Scientist: The target is an ADP-ribose pyrophosphatase from Actinomycetes: MAACERENSPPVVPCVGAIVHDDARRLLVIRRGQEPSRGLWSVPGGRVEPGETAAQAVEREVLEETGLRVRAGRVVGRVRIDAGAVVYDVADLACELLDPDPVPRAGDDATEAVFADAATLAALACTPRLVETLGGWGVLPD

The starting design is a 65-residue minibinder: MSPETREYIRTLARRNGFEDPEEFLLALSIFADVPGLGDLPPEVRENHPDYYEAFEAAKARLAAQ

Computed backbone of the complex, before any changes:
Amino acid sequence: MAACERENSPPVVPCVGAIVHDDARRLLVIRRGQEPSRGLWSVPGGRVEPGETAAQAVEREVLEETGLRVRAGRVVGRVRIDAGAVVYDVADLACELLDPDPVPRAGDDATEAVFADAATLAALACTPRLVETLGGWGVLPD
Amino acid sequence: MSPETREYIRTLARRNGFEDPEEFLLALSIFADVPGLGDLPPEVRENHPDYYEAFEAAKARLAAQ
């Protein structure tokens, strides 16, 4: 079978991000980084792995990065970044906390994790456009 | 970094709504710092060697802060 296929656009890397509010309406954020690449603050997330749905991926990423169990809900928005050779397509999903006293636990020095209120989030060094984007979606913390 | 790659990065930054190429590289480094970064297709590494160098330099500057 001779398939004539031309790829005219860069491959898409599907990713997810988690929008997790606690009962005080604080937002779950993590600080990405290992030495030497200590990162800025963002929401939990990562790539969708083969065989996963977006919901499965975001639930896995929150658990891996913060130790918290969540149930994924609706997509609240998308972020796309064109890196030239690939396009990162991030679906940000609202997530519901499953445990009654959520205490985030960062992994081995790789991340920090907190629930941030509005003042805390405004003071953190966040990834470019994070606060603006969350504001446009109406999901900023109180 | 070659002038060709510098202009390529500037063009990409503007395409993504960034006026500052350094801000674009920082934003990209956050996305690409997720697990599996080393799994990017070999085509990307082969076709844009200077881009990867600029990306790694941006990550190093971030770590030095």

Where does it sit?

Colleague: Binder helix 1 lies along target Ile81 to Gly84 and reaches Arg129. Helix 2 meets target Leu40, Ile81, Tyr88, Val90, Thr127 and Pro128, with further contacts from helices 3 and 4. Every structure and outcome here comes from computation, and no affinity is measured.

Scientist: Each trial is compared with the best design so far, the parent sequence. What does L12Y do in binder helix 1?

Colleague: It is predicted to be damaging. Binder Leu12 rests against target Ala83 and Gly84, and with tyrosine there is no reliable placement of the binder. The ring may be too bulky for that loop.

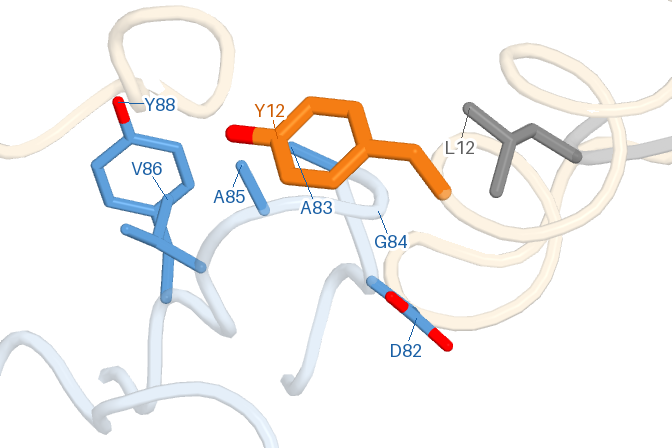
L12Y overlaid on the parent pose near target Ala83 and Gly84, with the old side chain gray, the new one orange and target residues blue. These views use one predicted model apiece and draw its polar contacts as dashes; a bond that most other predictions lack is treated as absent in the text.

Scientist: And N16Q, one turn along?

Colleague: It scores below the parent sequence. Binder Asn16 touches target Ile81 and Asp82 and hydrogen-bonds to the Asp82 backbone. The variant's pose is uncertain, but glutamine's extra methylene could carry the amide past its partner.

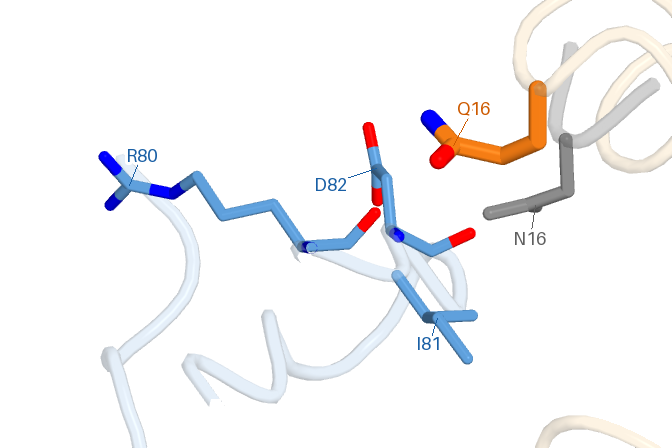
N16Q beside target Arg80, Ile81 and Asp82.

Scientist: What about N16W?

Colleague: The predicted effect is negative. Tryptophan replaces the small amide with a large double ring, and no dependable pose emerges. A spot so near the target backbone plausibly suits something compact.

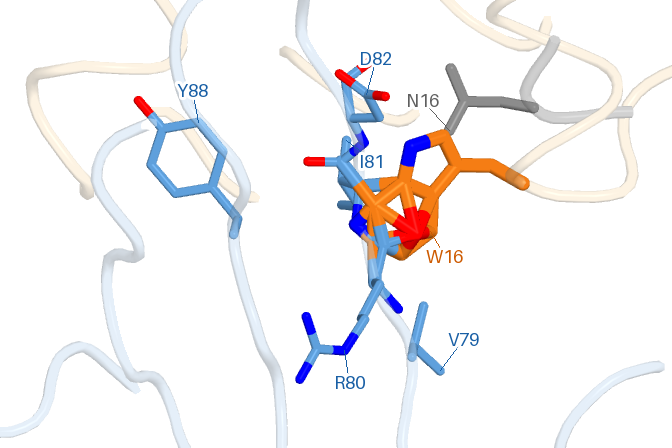
N16W with target Ile81, Asp82 and Tyr88.

Scientist: And N16H?

Colleague: Computed binding goes down, again without a trustworthy pose. Histidine can form hydrogen bonds, so that ability alone seems insufficient, and asparagine's particular shape may matter.

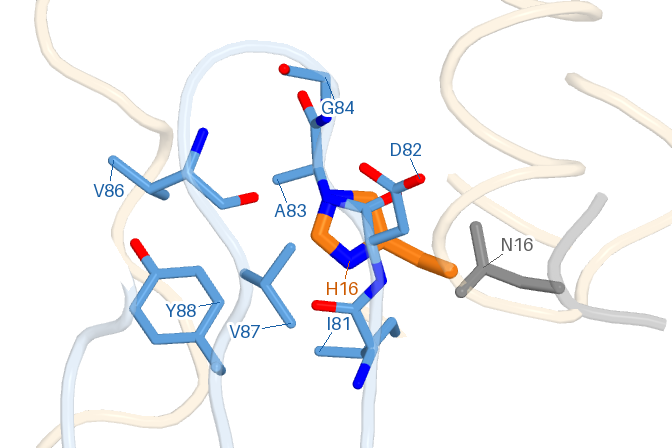
N16H overlaid on the parent pose near target Ile81, Asp82 and Ala83.

Scientist: What happens with A32L in helix 2?

Colleague: The modelled interface improves greatly, and this becomes the parent sequence. Binder Ala32 only grazes target Tyr88, whereas leucine meets target Pro36 in a shifted pose. Binder Ser29 gains target Pro36 and Ser37, and binder Ile30 also reaches Ser37, while some packing on target Ile81, Ala83 and Gly84 is lost. The benefit probably comes from nonpolar contact with the proline ring and broader coverage of its loop.

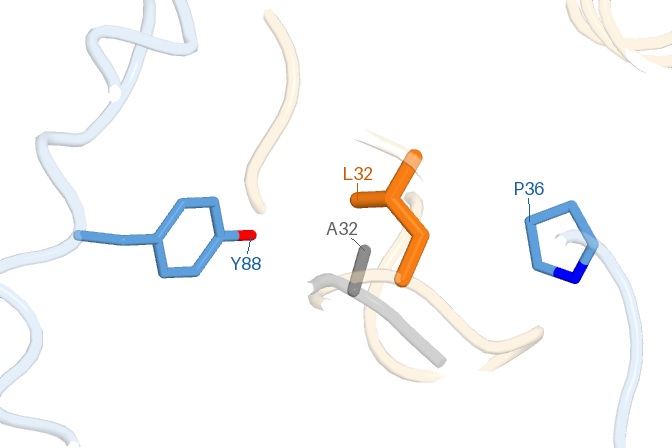
A32L with target Pro36 and Tyr88.

Scientist: How does L28P fare in the same helix?

Colleague: It is predicted to be severely damaging. Binder Leu28 lies against target Tyr88, and the variant cannot be placed with confidence. Proline lacks the backbone amide hydrogen that a helix uses, so it may distort this central helix.

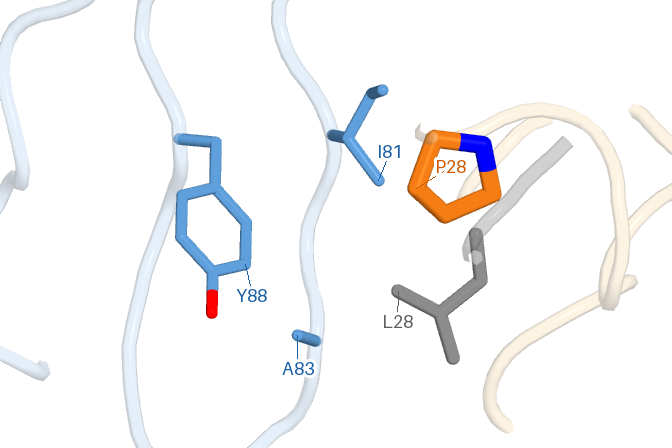
L28P near target Ile81, Ala83 and Tyr88.

Scientist: What about I30N, L32I and D33N together, all in helix 2?

Colleague: They score far below the parent sequence. Binder Ile30 touches target Arg32, Ser37 and Thr127, but asparagine keeps only Thr127. The pose moves, binder residue 32 trades target Pro36 for Tyr88, and binder residue 33 loses its faint contact with target Gln34 to Pro36. Retreat from that loop may explain the loss, though no single edit can be blamed.

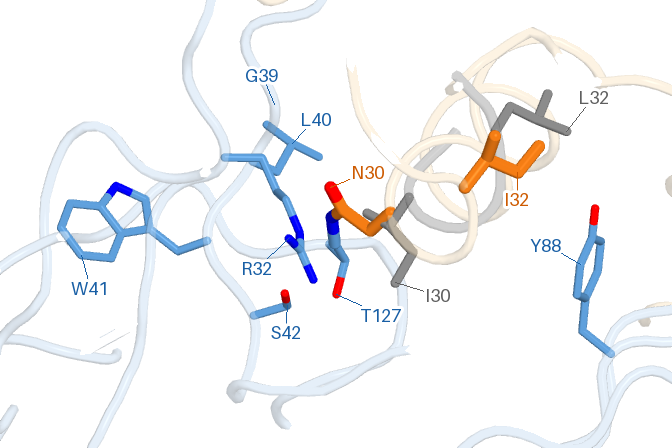
I30N and L32I with target Arg32, Leu40, Tyr88 and Thr127.

Scientist: And N16P in helix 1?

Colleague: Computed binding goes down sharply, and the pose is unresolved. Proline cannot donate the hydrogen bond that binder Asn16 makes to the target Asp82 backbone, and it may also disturb the helix.

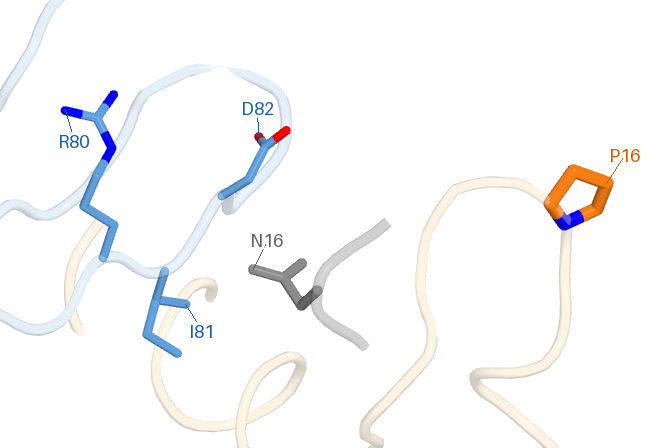
N16P overlaid on the parent pose beside target Arg80, Ile81 and Asp82.

Scientist: What does F31L do in helix 2?

Colleague: The predicted effect is strongly negative. Binder Phe31 sits among target Cys15, Ile81, Tyr88 and Val90, and the leucine variant finds no convincing pose. Leucine is also hydrophobic, which suggests that this patch favors the size or flat face of an aromatic ring.

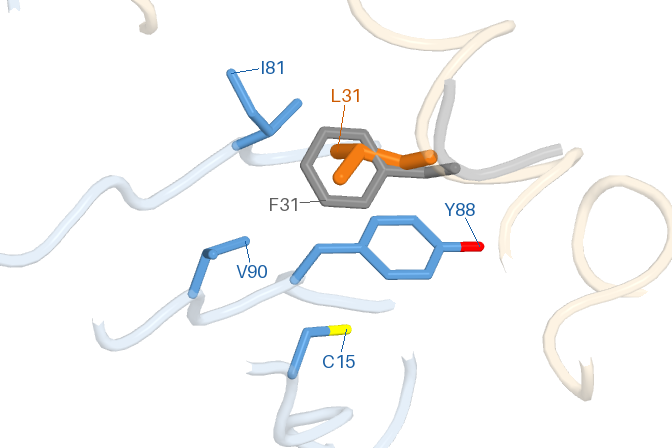
F31L among target Cys15, Ile81, Tyr88 and Val90.

Scientist: Suppose L28V and S29Q in helix 2 come with K59I in helix 4?

Colleague: The modelled interface deteriorates badly, leaving no reliable pose. In the parent sequence, binder Leu28 touches target Tyr88, and binder Ser29 touches target Pro36 and Ser37. Binder Lys59 forms a salt bridge with target Glu35 and hydrogen-bonds to the backbone of Pro36 and Arg38. An isoleucine side chain can do neither, but its share of the loss is unknown.

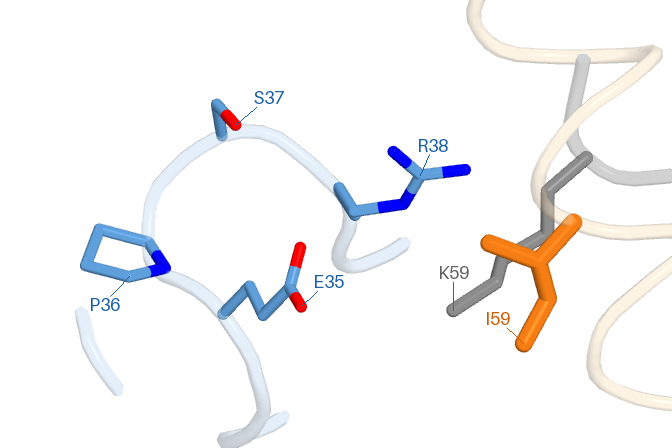
K59I beside target Glu35, Pro36, Ser37 and Arg38.

Scientist: How about R15Y in helix 1?

Colleague: It scores far below the parent sequence. Binder Arg15 forms a salt bridge with target Asp82, while tyrosine simply rests against Asp82 and Cys4. Hydrogen bonds from the binder backbone to target Arg32 and Arg47 also disappear. Neutral packing seems a poor substitute for the charge pair.

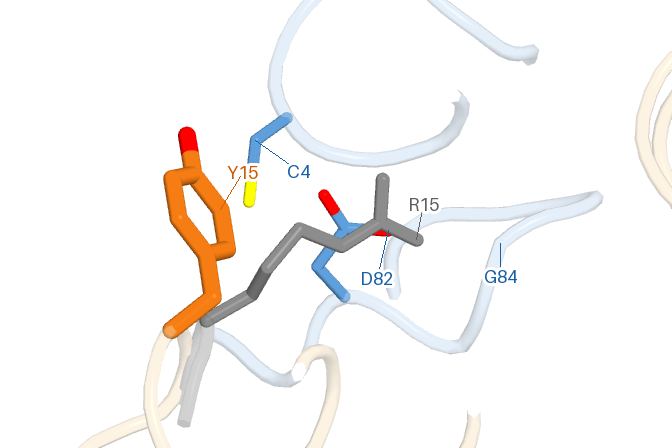
R15Y with target Cys4, Asp82 and Gly84.

Scientist: And R15S and F31V with the loop edit P41N?

Colleague: That trial is predicted to be highly damaging. It removes the arginine paired with target Asp82, the ring in the hydrophobic patch, and the proline against target Gly84 and Ala85. The new pose is uncertain. Earlier single edits make the first two losses plausible causes, but this trial cannot separate them.

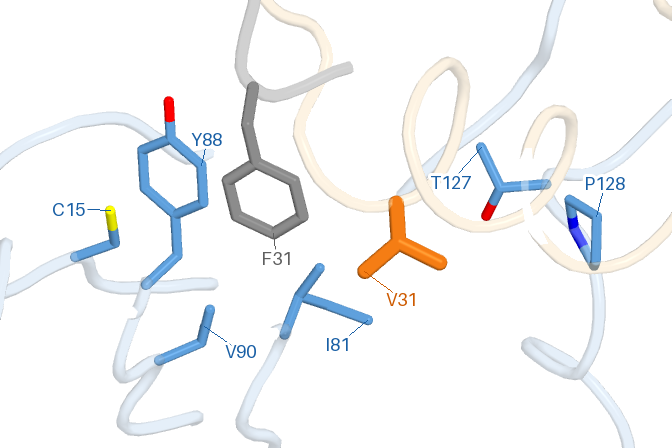
F31V overlaid on the parent pose near target Cys15, Ile81, Tyr88 and Val90.

Scientist: What does F31W do?

Colleague: Computed binding goes up substantially, and Trp31 joins Leu32 in the parent sequence. In a shifted pose, tryptophan keeps target Ile81, exchanges Cys15, Tyr88 and Val90 for Pro128 and Arg129, and hydrogen-bonds to the Pro128 backbone. Its indole offers an aromatic face plus a donor that phenylalanine lacks, which may explain the gain. Other contacts rearrange too, with binder Ile30 replacing binder Leu26 against target Leu40.

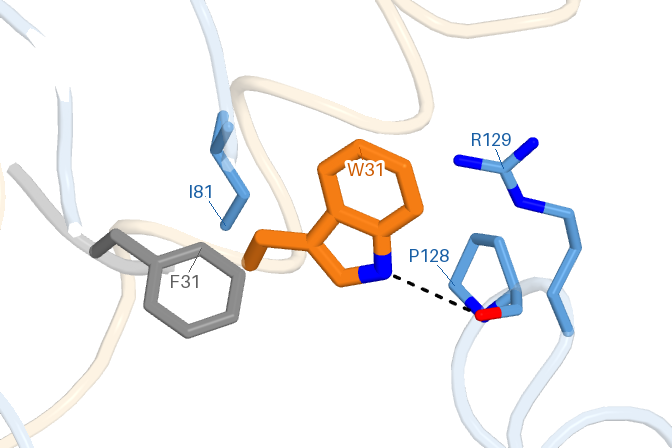
F31W, with the old binder overlaid on the new pose, beside target Ile81, Pro128 and Arg129.

Scientist: And I30V next door?

Colleague: The predicted effect is negative. Valine touches the same target residues as isoleucine, Leu40, Thr127 and Pro128, and binder Lys59 gains target Pro36. These contacts do not explain the decline.

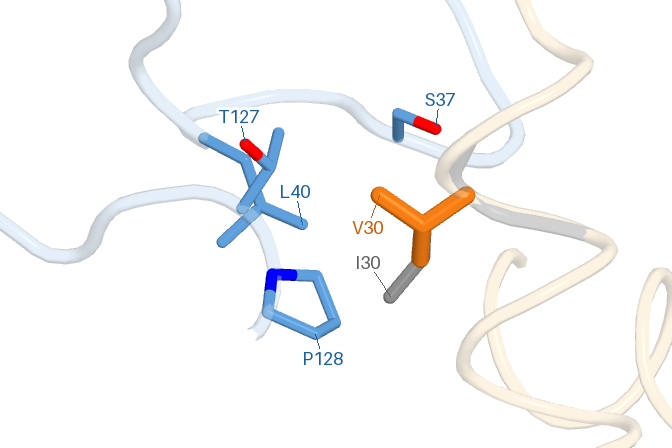
I30V with target Ser37, Leu40, Thr127 and Pro128.

Scientist: What about R15E, F18L and L32K, spanning helix 1, the following loop and helix 2?

Colleague: Computed binding goes down steeply, with no dependable pose. Glutamate puts a like charge where binder Arg15 pairs with target Asp82. Binder Phe18 loses the ring that lies against target Arg129, and lysine adds charge where binder Leu32 now meets target Tyr88. Any of these could contribute.

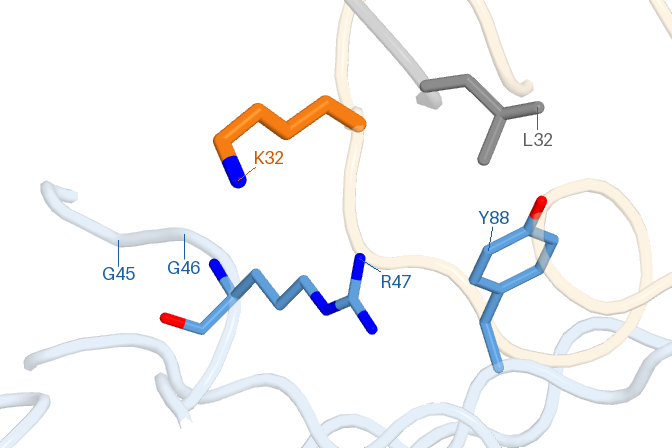
L32K overlaid on the parent pose near target Gly46, Arg47 and Tyr88.

Scientist: How does P41W fare, in the loop after helix 2?

Colleague: The modelled interface deteriorates markedly. Binder Pro41 now touches target Val86, whereas tryptophan meets target Ala83 and the binder shifts. Proline's compact, rigid ring may help hold this loop in a suitable shape.

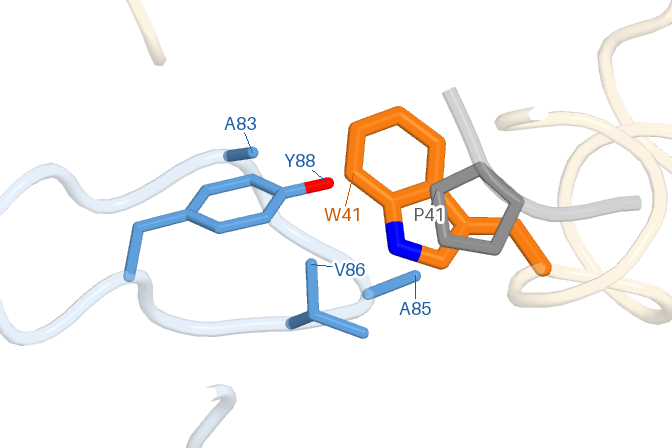
P41W with target Ala83, Ala85, Val86 and Tyr88.

Scientist: What happens with I30V, W31F and P35M, all in helix 2?

Colleague: The combination is predicted to be advantageous, and all three edits enter the parent sequence. Binder Val30 keeps isoleucine's partners. Binder Phe31 gives up the hydrogen bond to target Pro128 and sits against Ile81, Tyr88 and Val90. At binder position 35, a backbone hydrogen bond with target Arg47 gives way to methionine packing against Gly45, Gly46 and Val90.

Flexible methionine may fill space beside the phenylalanine, and removing proline may relax the helix. Still, P35M is not tested alone, so the gain belongs to the set. Earlier single edits favor isoleucine and tryptophan, which suggests that these choices depend on their neighbors.

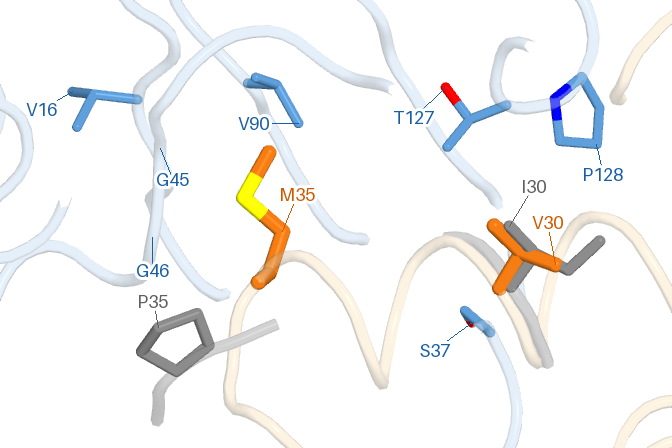
I30V and P35M with target Gly45, Gly46, Val90, Thr127 and Pro128.

Scientist: And N16Y in helix 1?

Colleague: It scores far below the parent sequence. Tyrosine retains a hydrogen bond to the target Asp82 backbone and adds contact with Ile81. Elsewhere the binder gains packing on target Ala85 and Val86, but binder Phe18, Val30 and Met35 lose target Arg129, Pro128 and Gly45, respectively. Accommodating the larger ring may cost more useful contacts than it creates.

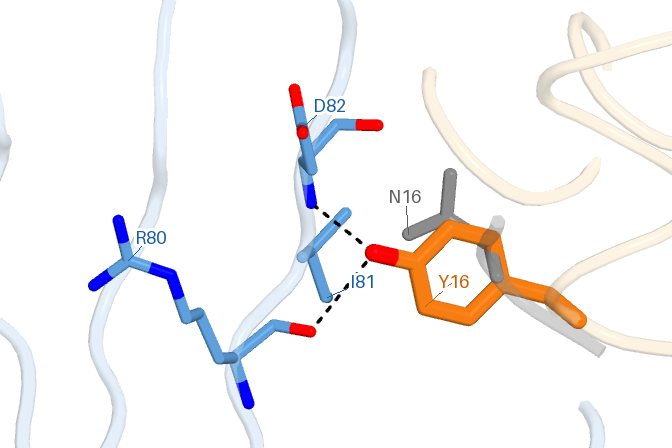
N16Y beside target Arg80, Ile81 and Asp82.

Scientist: Which design comes out best overall?

Colleague: The one carrying I30V, A32L and P35M, with the original Phe31 restored. It scores far above the start, and its predicted interface is confident: MSPETREYIRTLARRNGFEDPEEFLLALSVFLDVMGLGDLPPEVRENHPDYYEAFEAAKARLAAQ

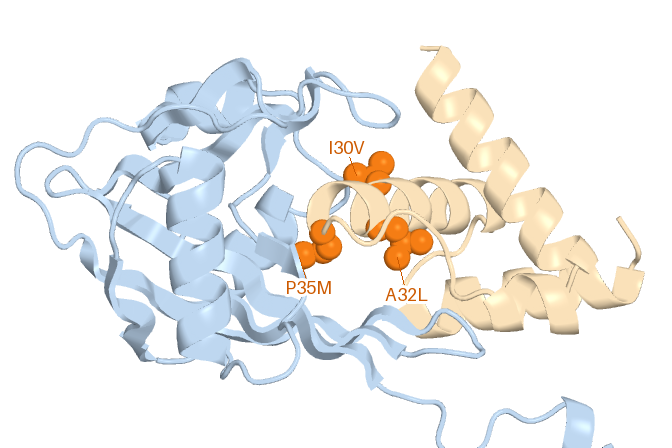
The final complex, with the target pale blue, the binder pale orange and side chains that differ from the start as orange spheres.

Scientist: So what does this target want from a binder?

Colleague: The predictions favor a hydrophobic face on binder helix 2. That means an aromatic residue at 31 against target Ile81, leucine at 32 against target Pro36 or Tyr88 depending on the pose, and a branched nonpolar residue at 30 near target Leu40, Thr127 and Pro128. Binder Val30, Phe31 and Met35 are favored together, with the methionine covering target Gly45, Gly46 and Val90.

On helix 1, they favor precise polar contacts with target Asp82, a salt bridge from binder Arg15 and a hydrogen bond from Asn16 to its backbone. Binder Leu12 and Pro41 suit the target loop from Ala83 to Val86.

They disfavor replacing binder Asn16, losing the positive charge at 15, shrinking 31 to an aliphatic side chain, putting proline at helical positions 16 or 28, and placing large aromatic rings at 12 or 41.